# Editing a minibinder against an acyl carrier protein

The surface this binder covers is mostly helical, with short loops at its edges. Leucine, valine and phenylalanine side chains form a greasy patch, bordered by polar and acidic residues. It belongs to an acyl carrier protein from Saccharothrix, and the binder is a 93-residue helical miniprotein.

Target sequence: MADEVDAVGSGALEVIADAMGVADVRPEQSMSDLHPDSATLLQVVGALQERFDITFDVVDVFSAEVVGDLVRLVREAVATRSRAS

Starting binder: SEEEKALIDRLLVRYLRAALAGDPEEKEAVIEELIRNGISPTVVRAVRQYGGQLGDILLKMDEETQDAIVQAFEDGDMEEVKRLLLEAVAENN

A model of the two together, with the target as the first chain:
């Protein structure tokens, strides 16, 4: 089994970087410094929801200050989905 | 592409205005326009999902706040969108 969902975290970062059109992203990077127009944000969250078969609440997405906040949302949603199913 | 992103941005605003007007036919027209322009199904679903959620949230706010948030989306000022949206949600909770 994966340690602390490391595979989920790595996968989430990959999806975010790909959707933003950059080579990589780091969890400490500021969302506002990367910042995306609404279209890019929709592309990122759409890709994450599809890749991991999860759903985010829009307020939680807008509350994210750093990339790591999005990764945390993915980890939490995956953990909830796995437990519920 | 920047052209595709600009289209998505404009259509999200149109979707939000349709939601505020209570106009489901206009919401579907927005979705059809996205599809017609070749926007990926993943992004189209995200527009419907988040446009719907944002519309529901905005409908709980007064008209001045609604107008300010939609204008910030239209201006591409995502920091202002974030500030206004989160402040208003906190006040209504």
């Amino acid at each position: 089994m994966a340690d602390e969902v490391d595979a989920v975290g790595s996968g989430a970062l990959e999806v975010i970087a790909d959707a933003m059109g950059v080579a990589d992203v780091r969890p400490e990077q500021s969302m506002s410094d990367l910042h995306p127009d609404s279209a890019t944000l929709l592309q990122v969250v759409g890709a994450l929801q599809e890749r991991f078969d999860i759903t985010f609440d829009v307020v939680d997405v807008f509350s994210a200050e750093v990339v790591g906040d999005l990764v945390r949302l993915v980890r939490e949603a995956v953990a909830t989905r796995s437990r519920a199913s | 592409s920047e052209e595709e992103k600009a289209l998505i941005d404009r259509l999200l605003v149109r979707y939000l205005r349709a939601a505020l007007a209570g106009d489901p036919e206009e919401k579907e027209a927005v979705i059809e326009e996205l599809i017609r322009n070749g926007i990926s199904p993943t992004v189209v679903r995200a527009v419907r999902q988040y446009g719907g959620q944002l519309g529901d949230i905005l409908l709980k706010m007064d008209e001045e706040t609604q107008d300010a948030i939609v204008q910030a989306f239209e201006d591409g000022d995502m920091e202002e969108v974030k500030r206004l949206l989160l402040e208003a949600v906190a006040e209504n909770n």

Every structure and binding outcome here comes from computational prediction, and none has been measured. Each round edits the parent sequence, meaning the best design so far, and is compared with it. Edited positions are always the binder's.

## Round 1: Ala46Glu/Leu54Ile

Together, Ala46Glu and Leu54Ile are predicted to weaken binding, so the parent sequence stays. Glu46 keeps alanine's contact with target Leu42, reaches target Gly46 and hydrogen-bonds to target Gln49. Ile54 meets target Val58 as leucine did, but binder Phe73 loses target Phe62. A charge beside the greasy patch may be costly, though neither edit can be blamed alone.

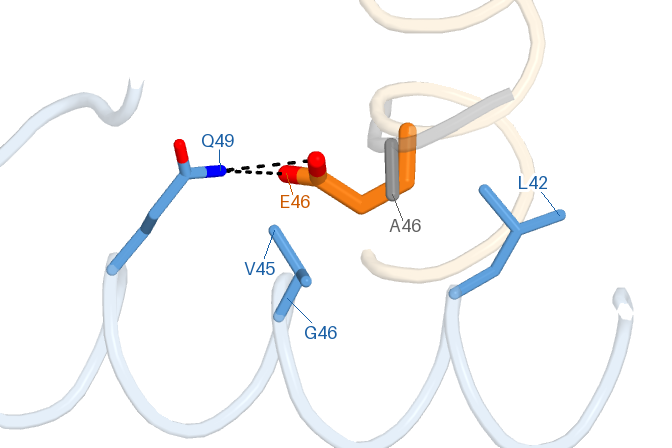
Ala46Glu near target Leu42, Gly46 and Gln49, with the old side chain gray, the new one orange and target residues blue. Throughout, dashed lines are the polar contacts of just the one model drawn; the text counts only contacts that most of the models share.

## Round 2: Leu85Lys/Leu86Tyr

The pair Leu85Lys/Leu86Tyr is predicted to diminish binding and is dropped. Leu85 rested against target Phe62, whereas lysine only grazes target Val59 and Ser63. Position 86 goes from marginal contact to nothing lasting, and binder Tyr50 loses its hydrogen bonds to the target. Trading a hydrophobic contact for a charge plausibly contributes.

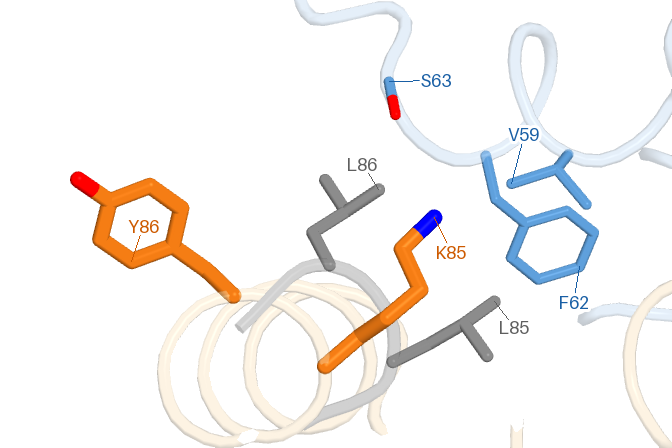
Leu85Lys and Leu86Tyr with target Val59, Phe62 and Ser63.

## Round 3: Asp9Ser

Asp9Ser is predicted to strengthen binding and joins the parent sequence. In the binder's first helix, Asp9 hydrogen-bonded to target Ser38 and the Ala39 backbone, but sat close to target Asp37, another negative charge. Serine keeps only the bond to Ser38. Relief from repulsion probably outweighs the loss.

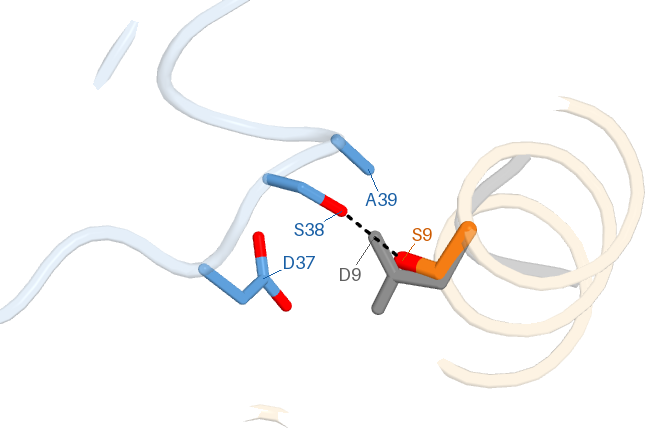
Asp9Ser beside target Asp37, Ser38 and Ala39.

## Round 4: Lys82Arg

Lys82Arg is predicted to weaken binding and is set aside. Both side chains, in the binder's fifth helix, lie against target Phe62. Arginine exchanges a hydrogen bond to the target's Ala64 backbone for a salt bridge with target Glu65. That looks like a reasonable trade, so the contacts leave the result unexplained.

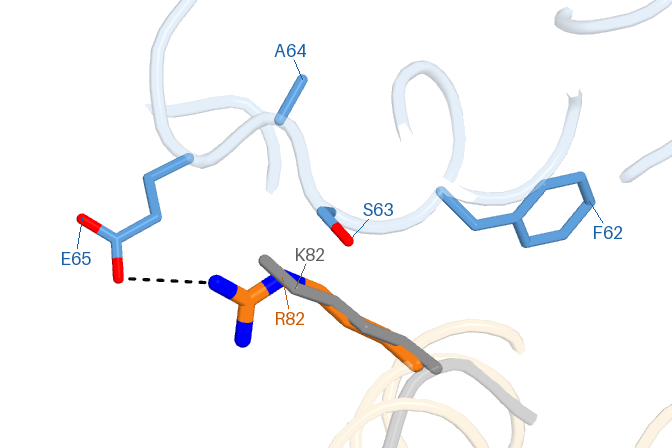
Lys82Arg with target Phe62, Ala64 and Glu65.

## Round 5: Ser9Thr

Ser9Thr is predicted to diminish binding sharply, and serine stays. Threonine makes the same hydrogen bond to target Ser38, so the contacts offer no explanation. Its branched shape may suit this spot, or the helix, poorly.

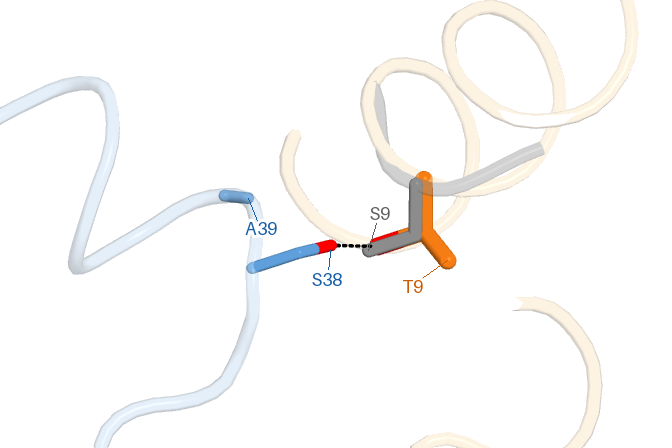
Ser9Thr next to target Ser38 and Ala39.

## Round 6: Thr42His

With Thr42His, binding is predicted to weaken greatly, and the edit is discarded. Thr42, in the binder's third helix, fitted against target Gly46 and hydrogen-bonded to target Glu50. The binder now docks differently, with histidine beside target Ser63, Ala64 and Glu65. The ring may be too bulky for the close approach that the target's glycine allows.

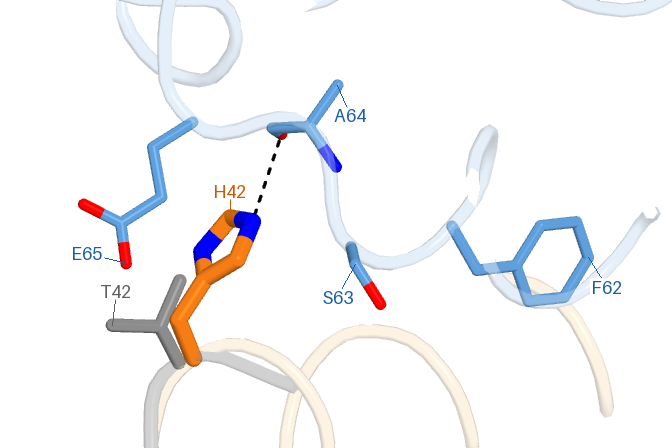
Thr42His near target Ser63, Ala64 and Glu65, with the old binder laid onto the new pose.

## Round 7: Leu12Phe/Tyr50Gln

Leu12Phe/Tyr50Gln is predicted to boost binding, and both edits enter the parent sequence. Leu12 hardly reached the target, while phenylalanine settles against target Leu42 and Phe62. Gln50 gives up tyrosine's contact with target Val61 but keeps Leu42, Val45, Val58 and the hydrogen bond to the Phe56 backbone.

Binder Gln53 now bonds to that backbone too, while binder Val81, Lys82 and Leu85 lose target Phe62. This round alone cannot say which edit helps.

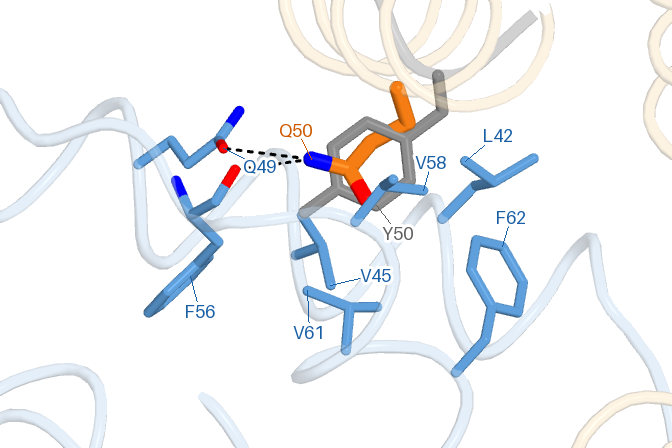
Tyr50Gln among target Leu42, Val45, Phe56, Val58 and Val61.

## Round 8: Phe12His

Phe12His leaves predicted binding about the same and is not kept. Histidine touches target Leu42 but not Phe62, which binder Val81 and Leu85 pick up again. The binder seems to have more than one way to cover that ring.

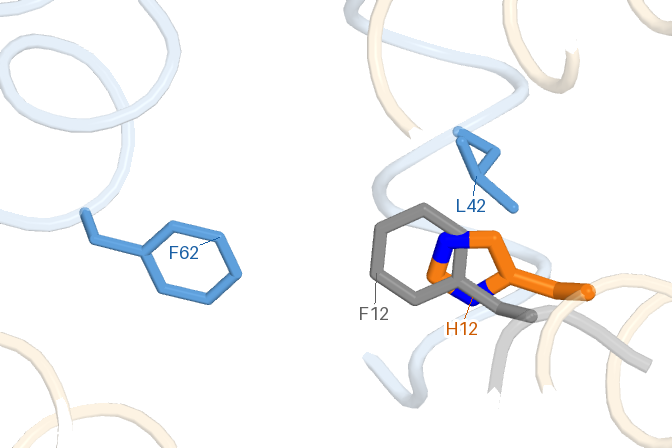
Phe12His with target Leu42 and Phe62.

## Round 9: Glu26Asp/Glu91Ala

Predicted binding holds steady with Glu26Asp/Glu91Ala, and the parent sequence stands. Neither position makes lasting contact with the target, before or after, which probably explains the indifference.

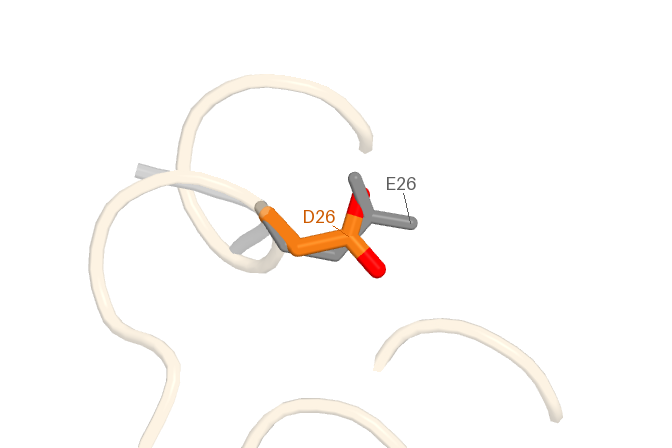
Glu26Asp, with no target residue close enough to draw.

## Round 10: Gln53Arg

Gln53Arg is predicted to diminish binding, so glutamine remains. Gln53 hydrogen-bonded to the backbone of target Phe56 and Val58. Arginine still touches Val58 but bonds only to Phe56, and binder Gln49 and Gln50 lose their own bonds to Phe56. An amide both donates and accepts hydrogen bonds, which may suit exposed backbone better than arginine's donor-only side chain.

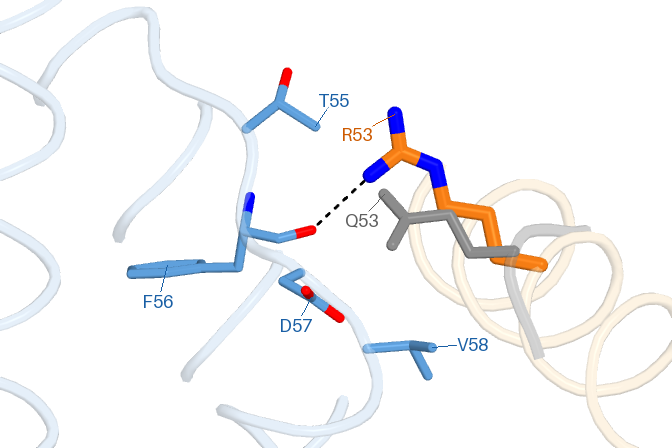
Gln53Arg along target Thr55, Phe56, Asp57 and Val58.

## Round 11: Ile57Val/Lys82Arg

Ile57Val/Lys82Arg makes little difference to predicted binding and is not adopted. Valine sits against target Val59, which isoleucine only brushed. Arg82 retains lysine's contact with target Ser63 and again forms a salt bridge with target Glu65, with no net benefit for the pair.

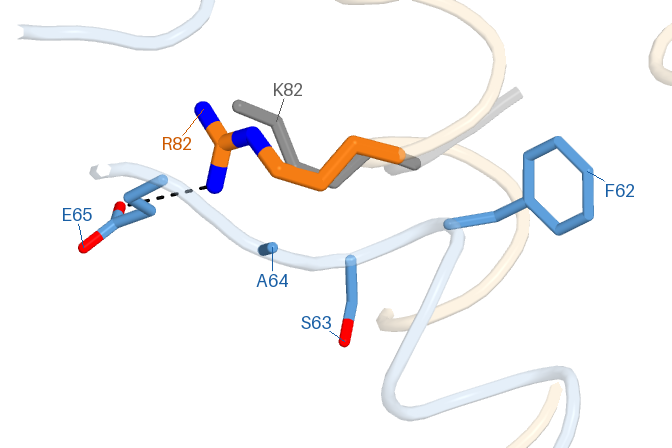
Lys82Arg near target Ser63 and Glu65.

## Round 12: Gln50Phe/Lys82Arg

Combining Gln50Phe with Lys82Arg leaves predicted binding essentially unchanged, so neither carries forward. Phenylalanine cannot make glutamine's hydrogen bond to the target's Phe56 backbone, but it adds nonpolar contact with target Phe56 and Val61, which may compensate. Arg82 shifts from target Ser63 to Phe62 and pairs with Glu65, while binder Phe12 loses target Phe62.

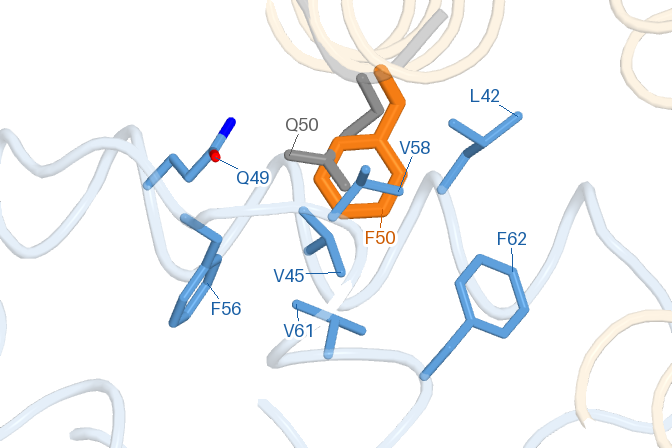
Gln50Phe among target Leu42, Val45, Phe56, Val58 and Val61.

## Round 13: Phe12Leu/Gln50Phe

Phe12Leu/Gln50Phe is predicted to bind about as well as the parent sequence, which stays. Leu12 touches target Leu42 but not Phe62, and Phe50 again trades the backbone bond for wider nonpolar contact.

This design differs from the round 3 design only by having phenylalanine instead of tyrosine at position 50, yet it keeps pace with the round 7 design. That hints that replacing the tyrosine mattered more than enlarging position 12.

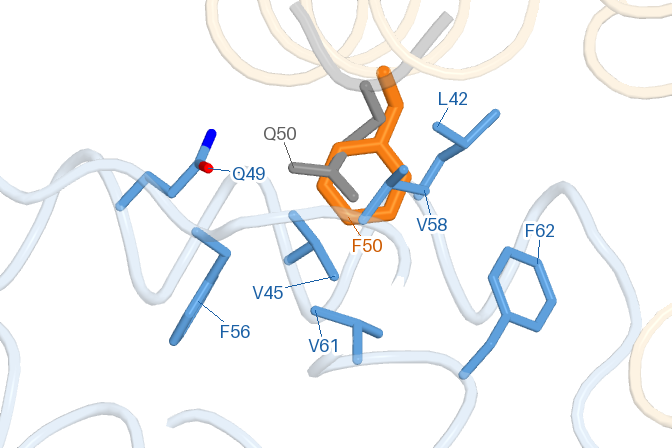
Gln50Phe facing target Val45, Phe56, Val58 and Val61.

## Round 14: Val89Ile

Val89Ile has no clear effect on predicted binding, and valine stays. Both side chains, near the binder's C-terminus, lean on target Val59. The extra carbon finds no new partner.

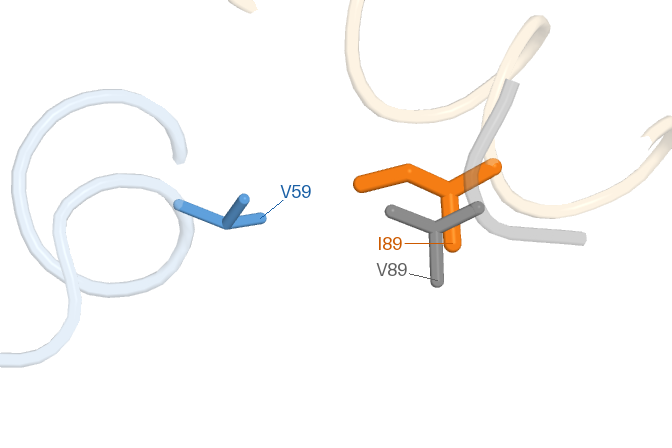
Val89Ile against target Val59.

## Round 15: Lys5Met

Predicted binding is much the same with Lys5Met, which is passed over. Lysine touched target Ala39 and hydrogen-bonded to Thr40. Methionine loses the bond but lies along target Ala39, Thr40 and Gln43, apparently an even exchange.

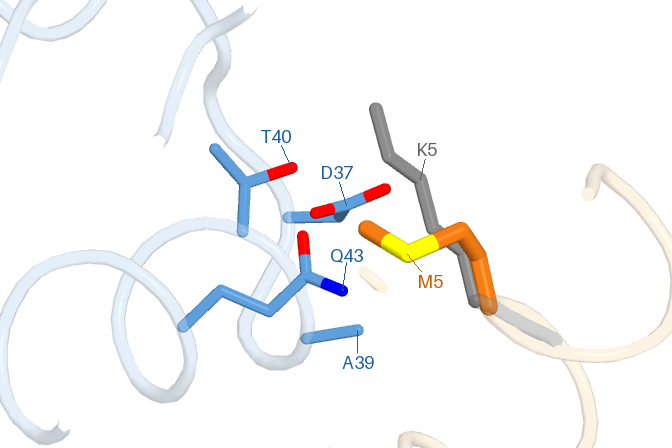
Lys5Met with target Ala39, Thr40 and Gln43.

## Round 16: Phe12Met/Glu79Ser

Phe12Met/Glu79Ser neither boosts nor diminishes predicted binding appreciably, and the parent sequence stands. Methionine keeps target Leu42 but loses Phe62, and serine drops glutamate's contact with target Ser32. Binder Phe73 also leaves target Phe62, but binder Leu54, Val81 and Lys82 move in, perhaps making up the difference.

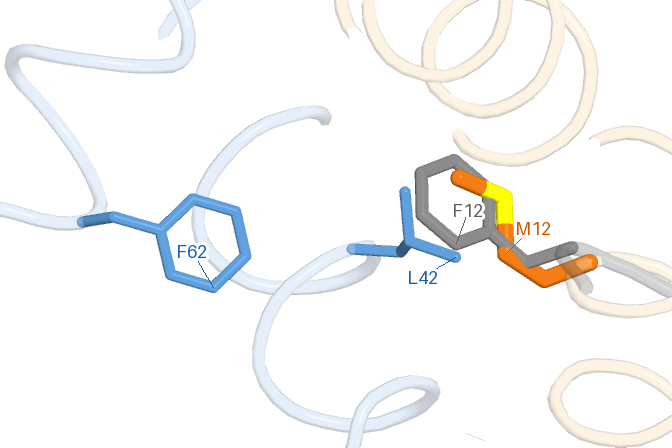
Phe12Met beside target Leu42 and Phe62.

## Round 17: Leu54Met/Glu79Leu

With Leu54Met/Glu79Leu, predicted binding stays level, and neither edit is kept. Methionine preserves leucine's contact with target Val58 and extends to Phe62. Leu79 touches target Ser32 just as glutamate did, suggesting that this contact needs no charge.

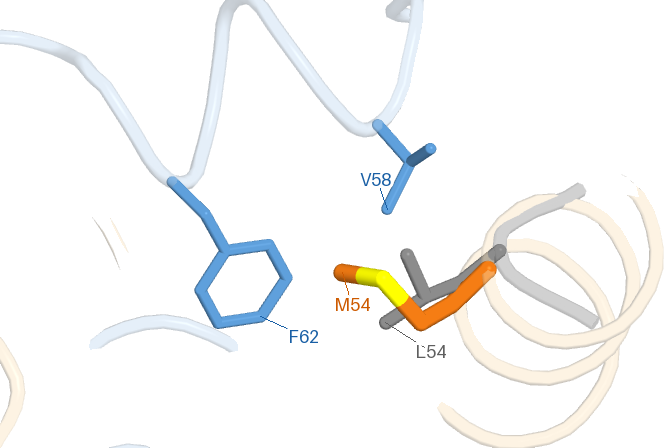
Leu54Met with target Val58 and Phe62.

## Round 18: Gln50Asp

Gln50Asp is predicted to weaken binding severely and is rejected. Aspartate keeps only target Val58, losing Leu42, Val45 and the hydrogen bond to the Phe56 backbone. Binder Gln49 loses its bond to that backbone too. A short, charged side chain probably covers the patch poorly and is costly to strip of water, whereas glutamine and phenylalanine are larger and neutral.

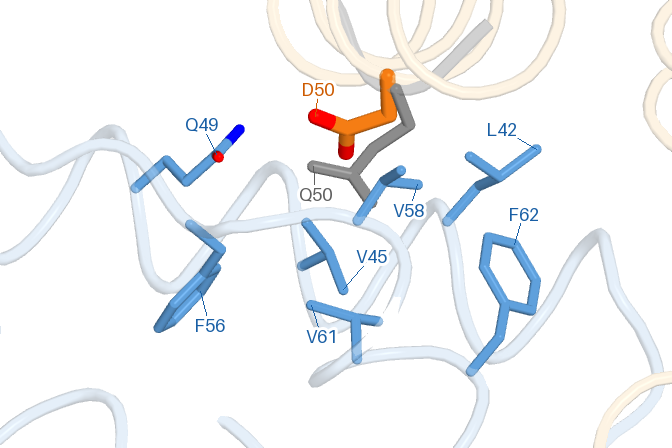
Gln50Asp near target Leu42, Val45, Phe56 and Val58.

## Round 19: Ile8Phe

Ile8Phe leaves predicted binding about where it was and is not retained. Isoleucine touched target Ala39, and the ring adds Ser38 and Leu42. Meanwhile binder Lys5 loses target Ala39 and Thr40, and binder Phe12 loses target Phe62, so gains and losses may cancel.

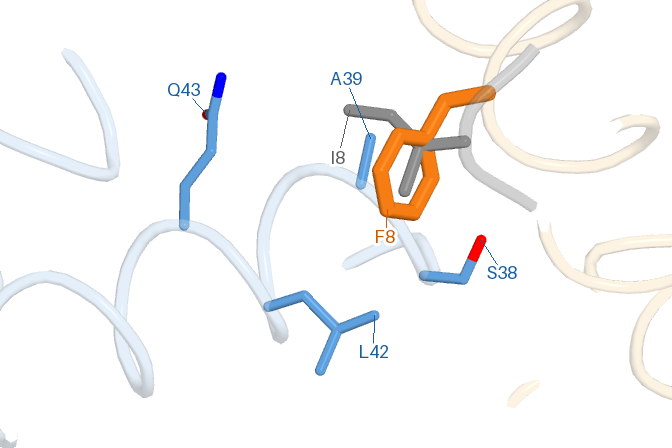
Ile8Phe with target Ser38, Ala39 and Leu42.

## The final design

The best design overall comes from round 7 and carries Asp9Ser/Leu12Phe/Tyr50Gln. It is predicted to bind far more strongly than the starting binder, and its modelled interface is a confident one.

Final binder: SEEEKALISRLFVRYLRAALAGDPEEKEAVIEELIRNGISPTVVRAVRQQGGQLGDILLKMDEETQDAIVQAFEDGDMEEVKRLLLEAVAENN

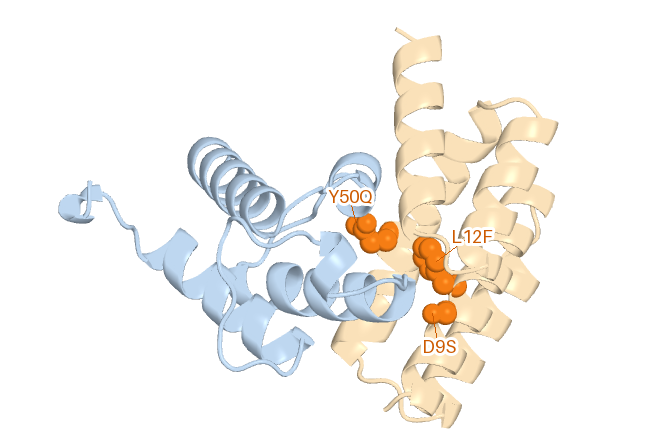
The whole final complex, with the target pale blue, the binder pale orange and the side chains that differ from the start as orange spheres.

## What this target wants from a binder

The predictions favor neutral cover for the patch formed by target Leu42, Val45, Val58 and Phe62. Binder position 50 is central, with glutamine or phenylalanine suiting it and aspartate faring very badly. Binder Leu54, Phe73 and Met78 supply more hydrophobic contact, while position 12 tolerates several uncharged side chains.

Around the patch, the predictions favor precise polar partners: serine at binder position 9 for target Ser38, the compact Thr42 opposite target Gly46 and Glu50, and Gln53 along the target's Phe56 and Val58 backbone. Binder Arg45 also pairs with target Glu50, though no round tests it.

They argue against aspartate or threonine at binder position 9, histidine at 42 and arginine at 53. Designs with new charges at 46 or 85 also fare worse, though each carries a second edit. Neither a salt bridge to target Glu65 nor larger side chains at binder positions 8 and 89 bring a predicted gain.